Interviewer: The target is a bacterial RNA 2',3'-cyclic phosphodiesterase.

Its sequence is: MIRAFLAVDLPKSYRNGLSEVQGYLKKSGADVRWSSVDNIHLTLKFFGDIDASQIEAIIQAAAGIARTTPPFLLGAEGVGAFPSFRNPRVIWLGLNGQTESLTRLHRSLEQVFALLGFPAEKRKFTPHLTLGRVRSNRGREQLQQLLEGVVLPKFDDFSVTCVVLYRSTLRPQGSLYTVLQEIKLNGDTLTAGC

The starting minibinder is: SIKEELYDLIDELEKIVKALAEDKEEVEQYVHILQDAIIEGKMNGDEEDIKLFNDLLKELVELAGGKDKKAIELAEELKKLYKELVNQ

In silico complex, binder last:
Amino acid sequence: MIRAFLAVDLPKSYRNGLSEVQGYLKKSGADVRWSSVDNIHLTLKFFGDIDASQIEAIIQAAAGIARTTPPFLLGAEGVGAFPSFRNPRVIWLGLNGQTESLTRLHRSLEQVFALLGFPAEKRKFTPHLTLGRVRSNRGREQLQQLLEGVVLPKFDDFSVTCVVLYRSTLRPQGSLYTVLQEIKLNGDTLTAGC
Amino acid sequence: SIKEELYDLIDELEKIVKALAEDKEEVEQYVHILQDAIIEGKMNGDEEDIKLFNDLLKELVELAGGKDKKAIELAEELKKLYKELVNQ
């Protein structure tokens, strides 16, 4: 059994910026399980535990969609917290840019993966990057103040040019993600395979 | 499937809590987290994710006043099913 998911990678500049935001928020002293910035991805599909024999079919289905999907731009919108800054339980970075292109990609992938036996999620796709999960009320007021006053580092728009199939391995020190396949987006119908 | 049952129960709980809560948008924010956890819970499969899910359900029931019998029953069923999903 292999635990797998399909995601969009972040550029190094985003990982550095996310680390800076986390560092600022850590000053609250709040009890937060912060995501490792190397593990932060924009997840498109979680397959769960799959048989290794299913990997090739997943790759081919994703490649079919990717072949007709032109690259697109995403950007950062701002820091948020669910359910609110006053009771933050999940801290996240919002995304903007060509989010309609991202939503169409997600919907198309869900459709082809459903044909492989991975049912579409019923929830509305609302892309964001999880920065941390709050474990207790320790430092909550200080965290709220920092969330309300956060000034983002510069996040340039980035081009989504690939989707990546990852294997997830649980270790005592946290999840390890390894690349099973990179799948390039090739939206130009005038150039084969590009 | 377990995910379909979880989504259906969350929808039912949301309807009850929205009918009773003062801030319906806050209810929607709780529902969003719970749905994200259903999607992501199999990725991590750890006890902290289960604890967060359970805490959010408790808080959601409190938005409805904390005494609605059906909301409490749905929350307990959701806790059980989410633990099953994570431990698959």

Designer: All structures and binding outcomes here are computed predictions, not laboratory measurements.

Interviewer: What does M43E do in the binder's second helix?

Designer: It is predicted to bind far more weakly. Methionine only grazes target R3 and F46, whereas glutamate rests against them and forms a salt bridge with R3. Elsewhere, binder D8 gains a bridge to target K122, and binder K3 loses its bridge to target E121. These contacts don't explain the drop, though partly burying a charge may be costly. The start remains the incumbent.

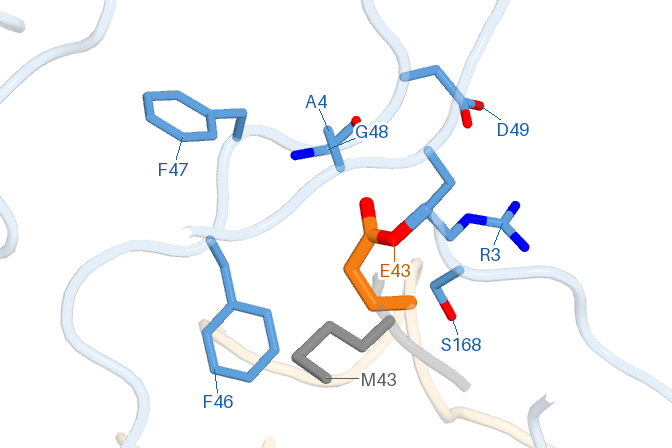
M43E beside target R3, F46 and G48, with the old side chain gray, the new one orange and target residues blue. These views use one predicted model apiece and draw its polar contacts as dashes; the text counts only contacts that most of the models share.

Interviewer: And M43N at the same position?

Designer: This mutant is predicted to bind more tightly and becomes the incumbent. Asparagine also settles against target R3 and F46, but adds hydrogen bonds to the backbone of target A4 and G48. A short, neutral amide can both donate and accept such bonds, which probably suits these strands better than methionine or glutamate does. Binder D8, I33 and D49 also gain contacts with target K122, V90 and R133, respectively.

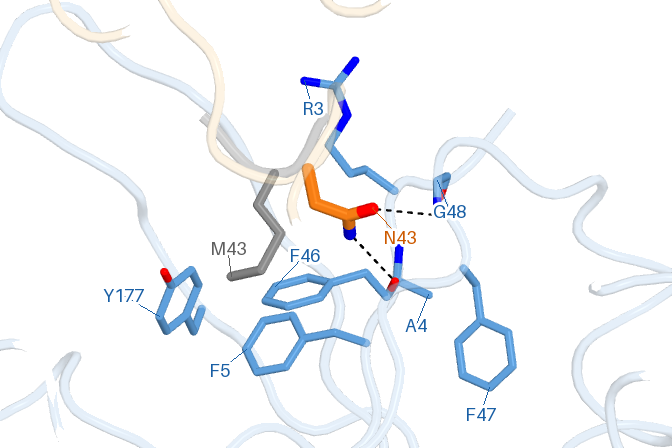
M43N with target R3, A4, F46 and G48.

Interviewer: How does I39A+K42Q fare, also in helix 2?

Designer: The pair is predicted to bind more tightly, so both mutations join M43N. Isoleucine leans on target F46, E121 and R123, which alanine only brushes. Glutamine keeps the backbone hydrogen bond to target R3 and the contact with target G48, but gives up lysine's salt bridge to target D49. Less bulk, or less positive charge near R3, may help the helix settle, but neither mutation can be credited alone.

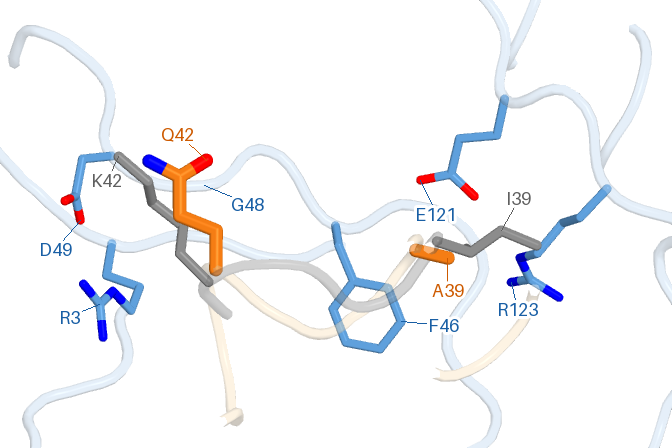
I39A+K42Q among target R3, F46, G48, D49, E121 and R123.

Interviewer: What about Q35K, earlier in that helix?

Designer: Predicted binding is about the same, and the incumbent stays. Lysine lies along target R123 as glutamine does, adding a hydrogen bond to the backbone of target K122. Placing a positive charge beside these basic residues may offset that bond.

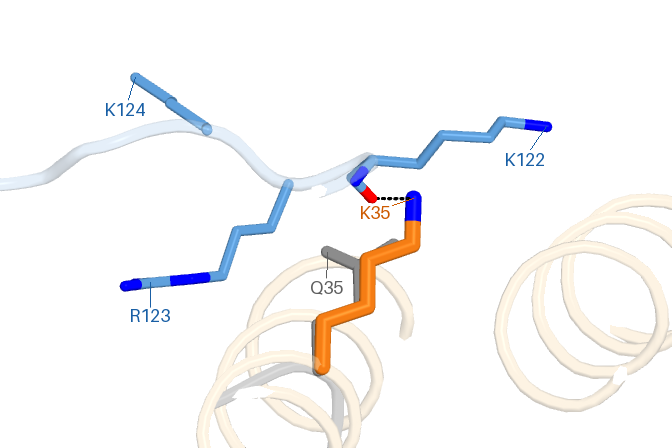
Q35K near target K122, R123 and K124.

Interviewer: And E4L, in helix 1?

Designer: It makes little difference to predicted binding and is not kept. Glutamate and leucine both touch P119 in a target loop, so extra hydrophobicity seems to offer little here. Binder N43 loses a backbone hydrogen bond to target R3.

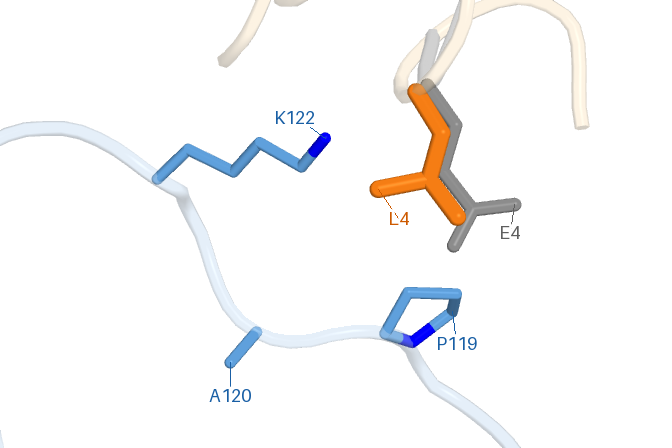
E4L beside target P119, A120 and K122.

Interviewer: What happens with E59S, in helix 3?

Designer: The mutant is predicted to bind about as tightly as the incumbent, which stands. Glutamate's hydrogen bond to target N87 and salt bridge to target R89 give way to a serine hydrogen bond with R89. Other contacts come and go, and the charge appears dispensable.

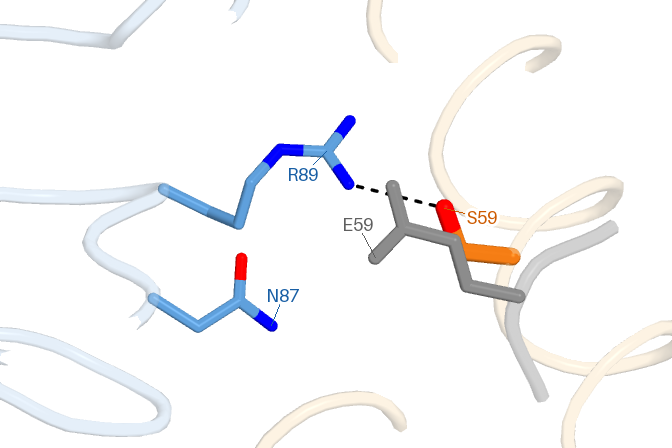
E59S with target N87 and R89.

Interviewer: How about Y7T, back in helix 1?

Designer: Modelled binding hardly moves, so tyrosine stays. Its ring lies against target E121 and K122, while threonine makes no lasting contact with the target. That suggests the ring contributes little overall.

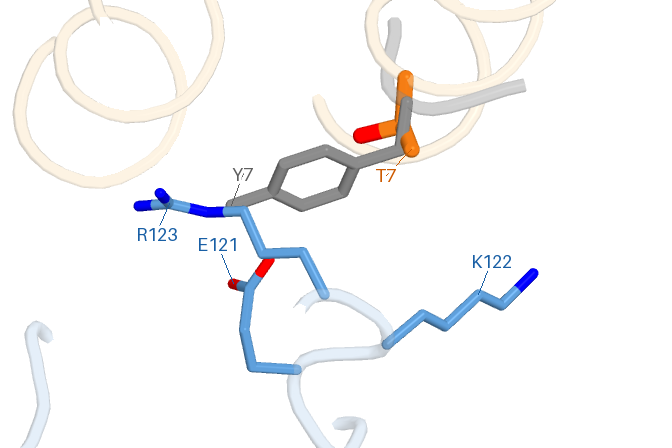
Y7T near target E121, K122 and R123.

Interviewer: What comes of Y30F+N44H, in helix 2?

Designer: No real change in binding is predicted, and neither is adopted. Phenylalanine keeps tyrosine's contact with target P83 but, lacking the hydroxyl, loses the hydrogen bond to target N87. Histidine nestles against target F5, F46 and Y177, an aromatic patch that asparagine only skims. A gain and a loss may cancel, or both may be minor.

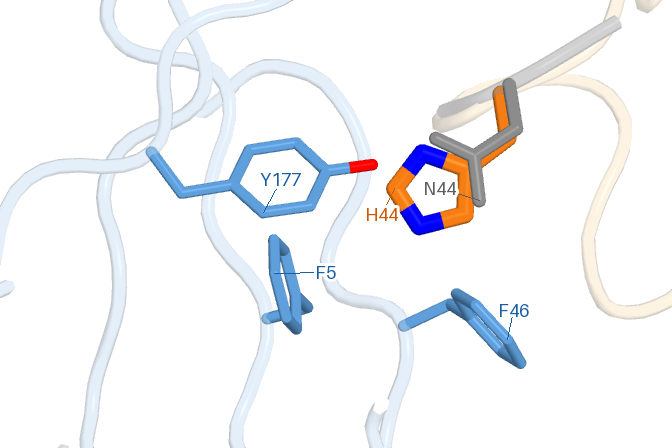
N44H beside target F5, F46 and Y177.

Interviewer: What does L52R do in helix 3?

Designer: Predicted binding stays level, leaving the incumbent in place. Leucine sits against target R89 and R133. Arginine reaches the R89 backbone with a hydrogen bond, but brings its positive charge close to those same arginines, which lose their salt bridges to binder D55 and D49, respectively. The effects plausibly balance.

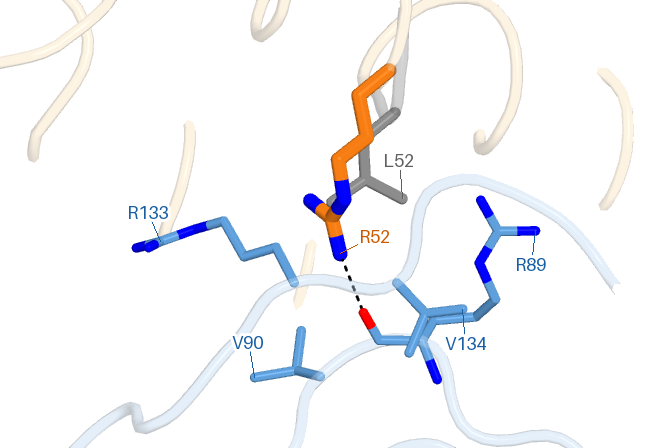
L52R among target R89, V90, R133 and V134.

Interviewer: And L52F?

Designer: This one is predicted to bind more tightly and is carried forward. Phenylalanine retains leucine's contacts with target R89 and R133 and also reaches target V90. Its broad, uncharged ring probably covers this surface better, and aromatic faces pair well with arginine. The gain comes even though binder D55 and L56 lose contacts with target R89.

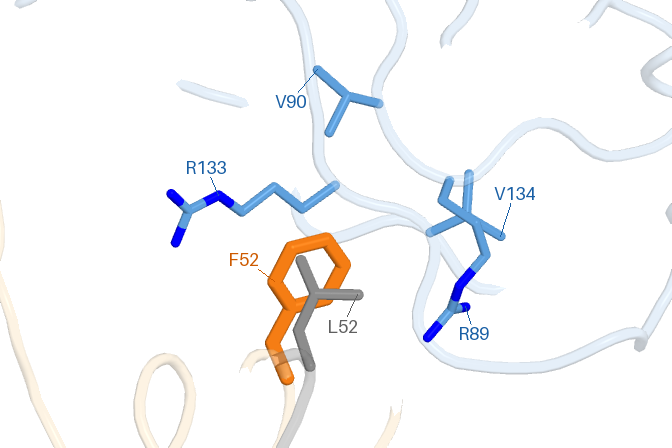
L52F among target R89, V90, R133 and V134.

Interviewer: What about D49T, in the same binder helix?

Designer: It is predicted to bind far more weakly and is dropped. Aspartate forms salt bridges with target R33 and R133, whereas threonine scarcely reaches R33. Lost charge pairing may contribute, as may threonine's branching near the backbone, which helices tolerate poorly.

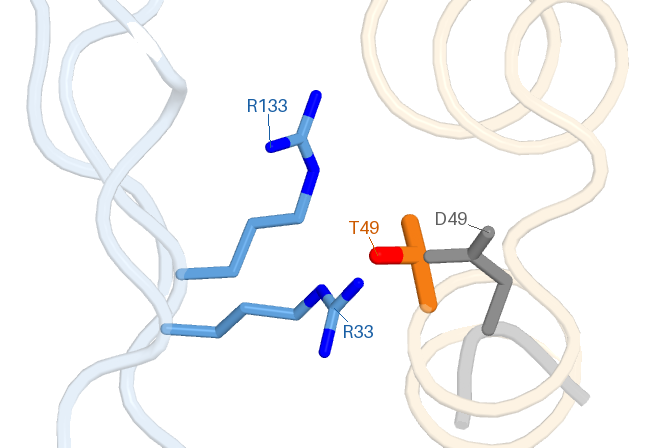
D49T with target R33 and R133.

Interviewer: How does Q29A+H32Q fare in helix 2?

Designer: Expected binding is essentially unchanged, so the incumbent holds. At binder position 29, alanine keeps the contact with target P83 but loses target F82. At 32, glutamine meets F82 as histidine does. Neither original side chain seems essential.

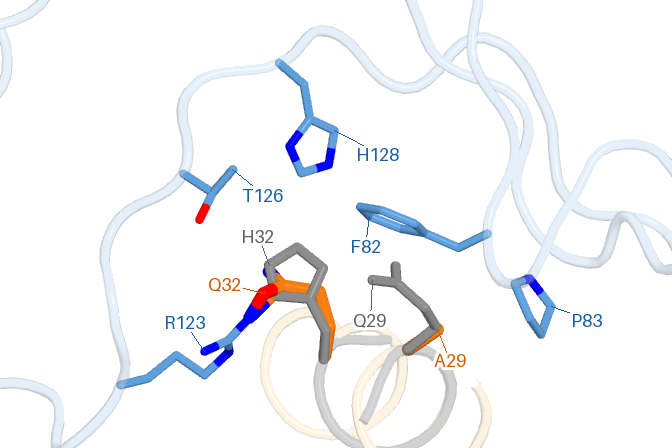
Q29A+H32Q near target F82, P83 and T126.

Interviewer: And D49L, in the binder's third helix?

Designer: The mutant is predicted to bind far more weakly, so aspartate stays. Leucine cannot form aspartate's salt bridges with target R33 and R133, and a greasy group probably suits this charged site poorly. The modelled pose is too uncertain to say what leucine touches.

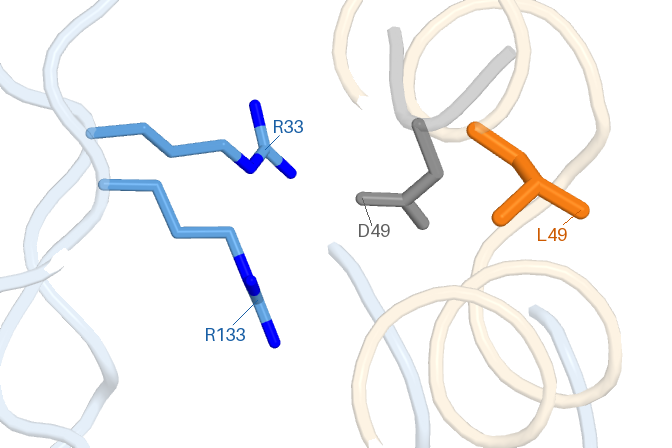
D49L with target R33 and R133.

Interviewer: What happens with Q29N+D49S, spanning binder helices 2 and 3?

Designer: Together they leave predicted binding about where it is, and neither is kept. Asparagine preserves glutamine's contacts with target F82 and P83 and adds a hydrogen bond to the P83 backbone. Serine loses the bridges to target R33 and R133, only grazing R33. So the charge is not always required: small, polar serine may be tolerated better than threonine or leucine, or Q29N may compensate. This pair cannot separate those explanations.

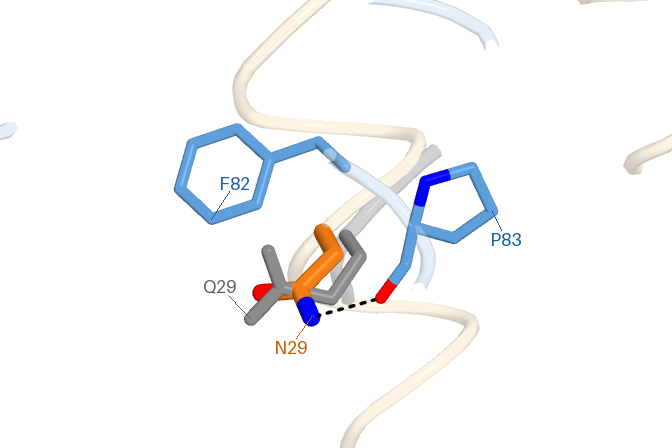
Q29N beside target F82 and P83.

Interviewer: What does H32L do in helix 2?

Designer: It is predicted to bind much like the incumbent, which is retained. Histidine rests on target F82, while leucine makes only glancing contact with target F82 and T126. As with glutamine here, the exact side chain seems to matter little.

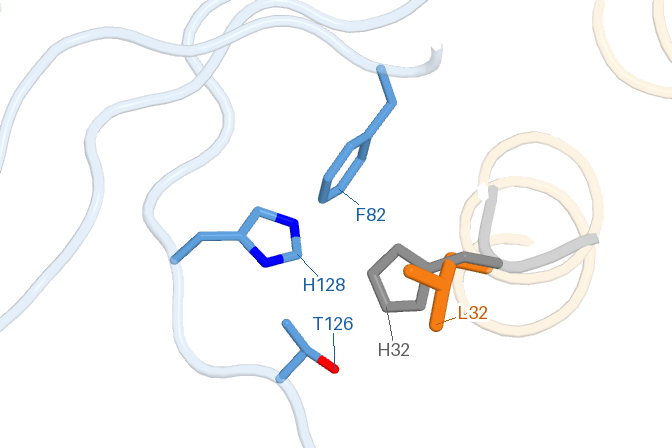
H32L near target F82, T126 and H128.

Interviewer: Which design is best overall?

Designer: I39A+K42Q+M43N+L52F, which is predicted to bind far more tightly than the start, with a confidently modelled interface.

Its sequence is: SIKEELYDLIDELEKIVKALAEDKEEVEQYVHILQDAIAEGQNNGDEEDIKFFNDLLKELVELAGGKDKKAIELAEELKKLYKELVNQ

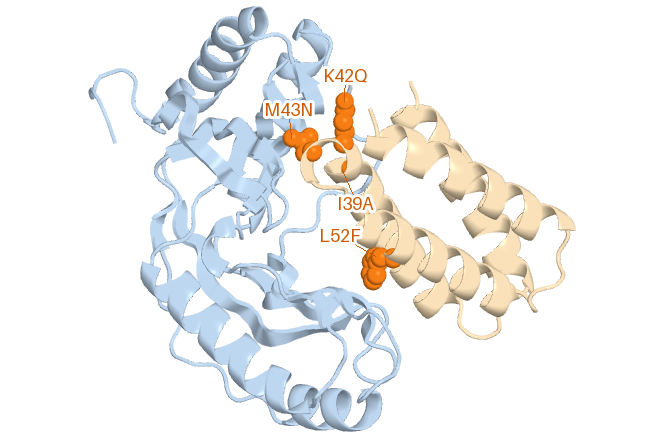
The final complex, with the target pale blue, the binder pale orange and the side chains of I39A+K42Q+M43N+L52F as orange spheres.

Interviewer: What does this target want from a binder?

Designer: The predictions favor an interface carried mainly by helices 2 and 3. At binder position 43, they favor a short, neutral amide that hydrogen-bonds to the backbone of target A4 and G48. At 52, they favor an aromatic ring against target R89, V90 and R133. Alanine at 39 and glutamine at 42 are favored as a pair. Aspartate is the best-supported choice at binder position 49, facing target R33 and R133, although serine is tolerated alongside Q29N.

Around these, binder I33 covers target F82 and V90, and binder D36, E40, D46 and E48 pair with target arginines, though no mutant tests their importance. The changes at binder positions 4, 7, 29, 30, 32, 35, 44 and 59, some made only in pairs, have little predicted effect, and arginine at 52 brings no gain. The predictions argue against threonine or leucine at 49, and against glutamate at 43, even though it makes a salt bridge on this arginine-rich surface.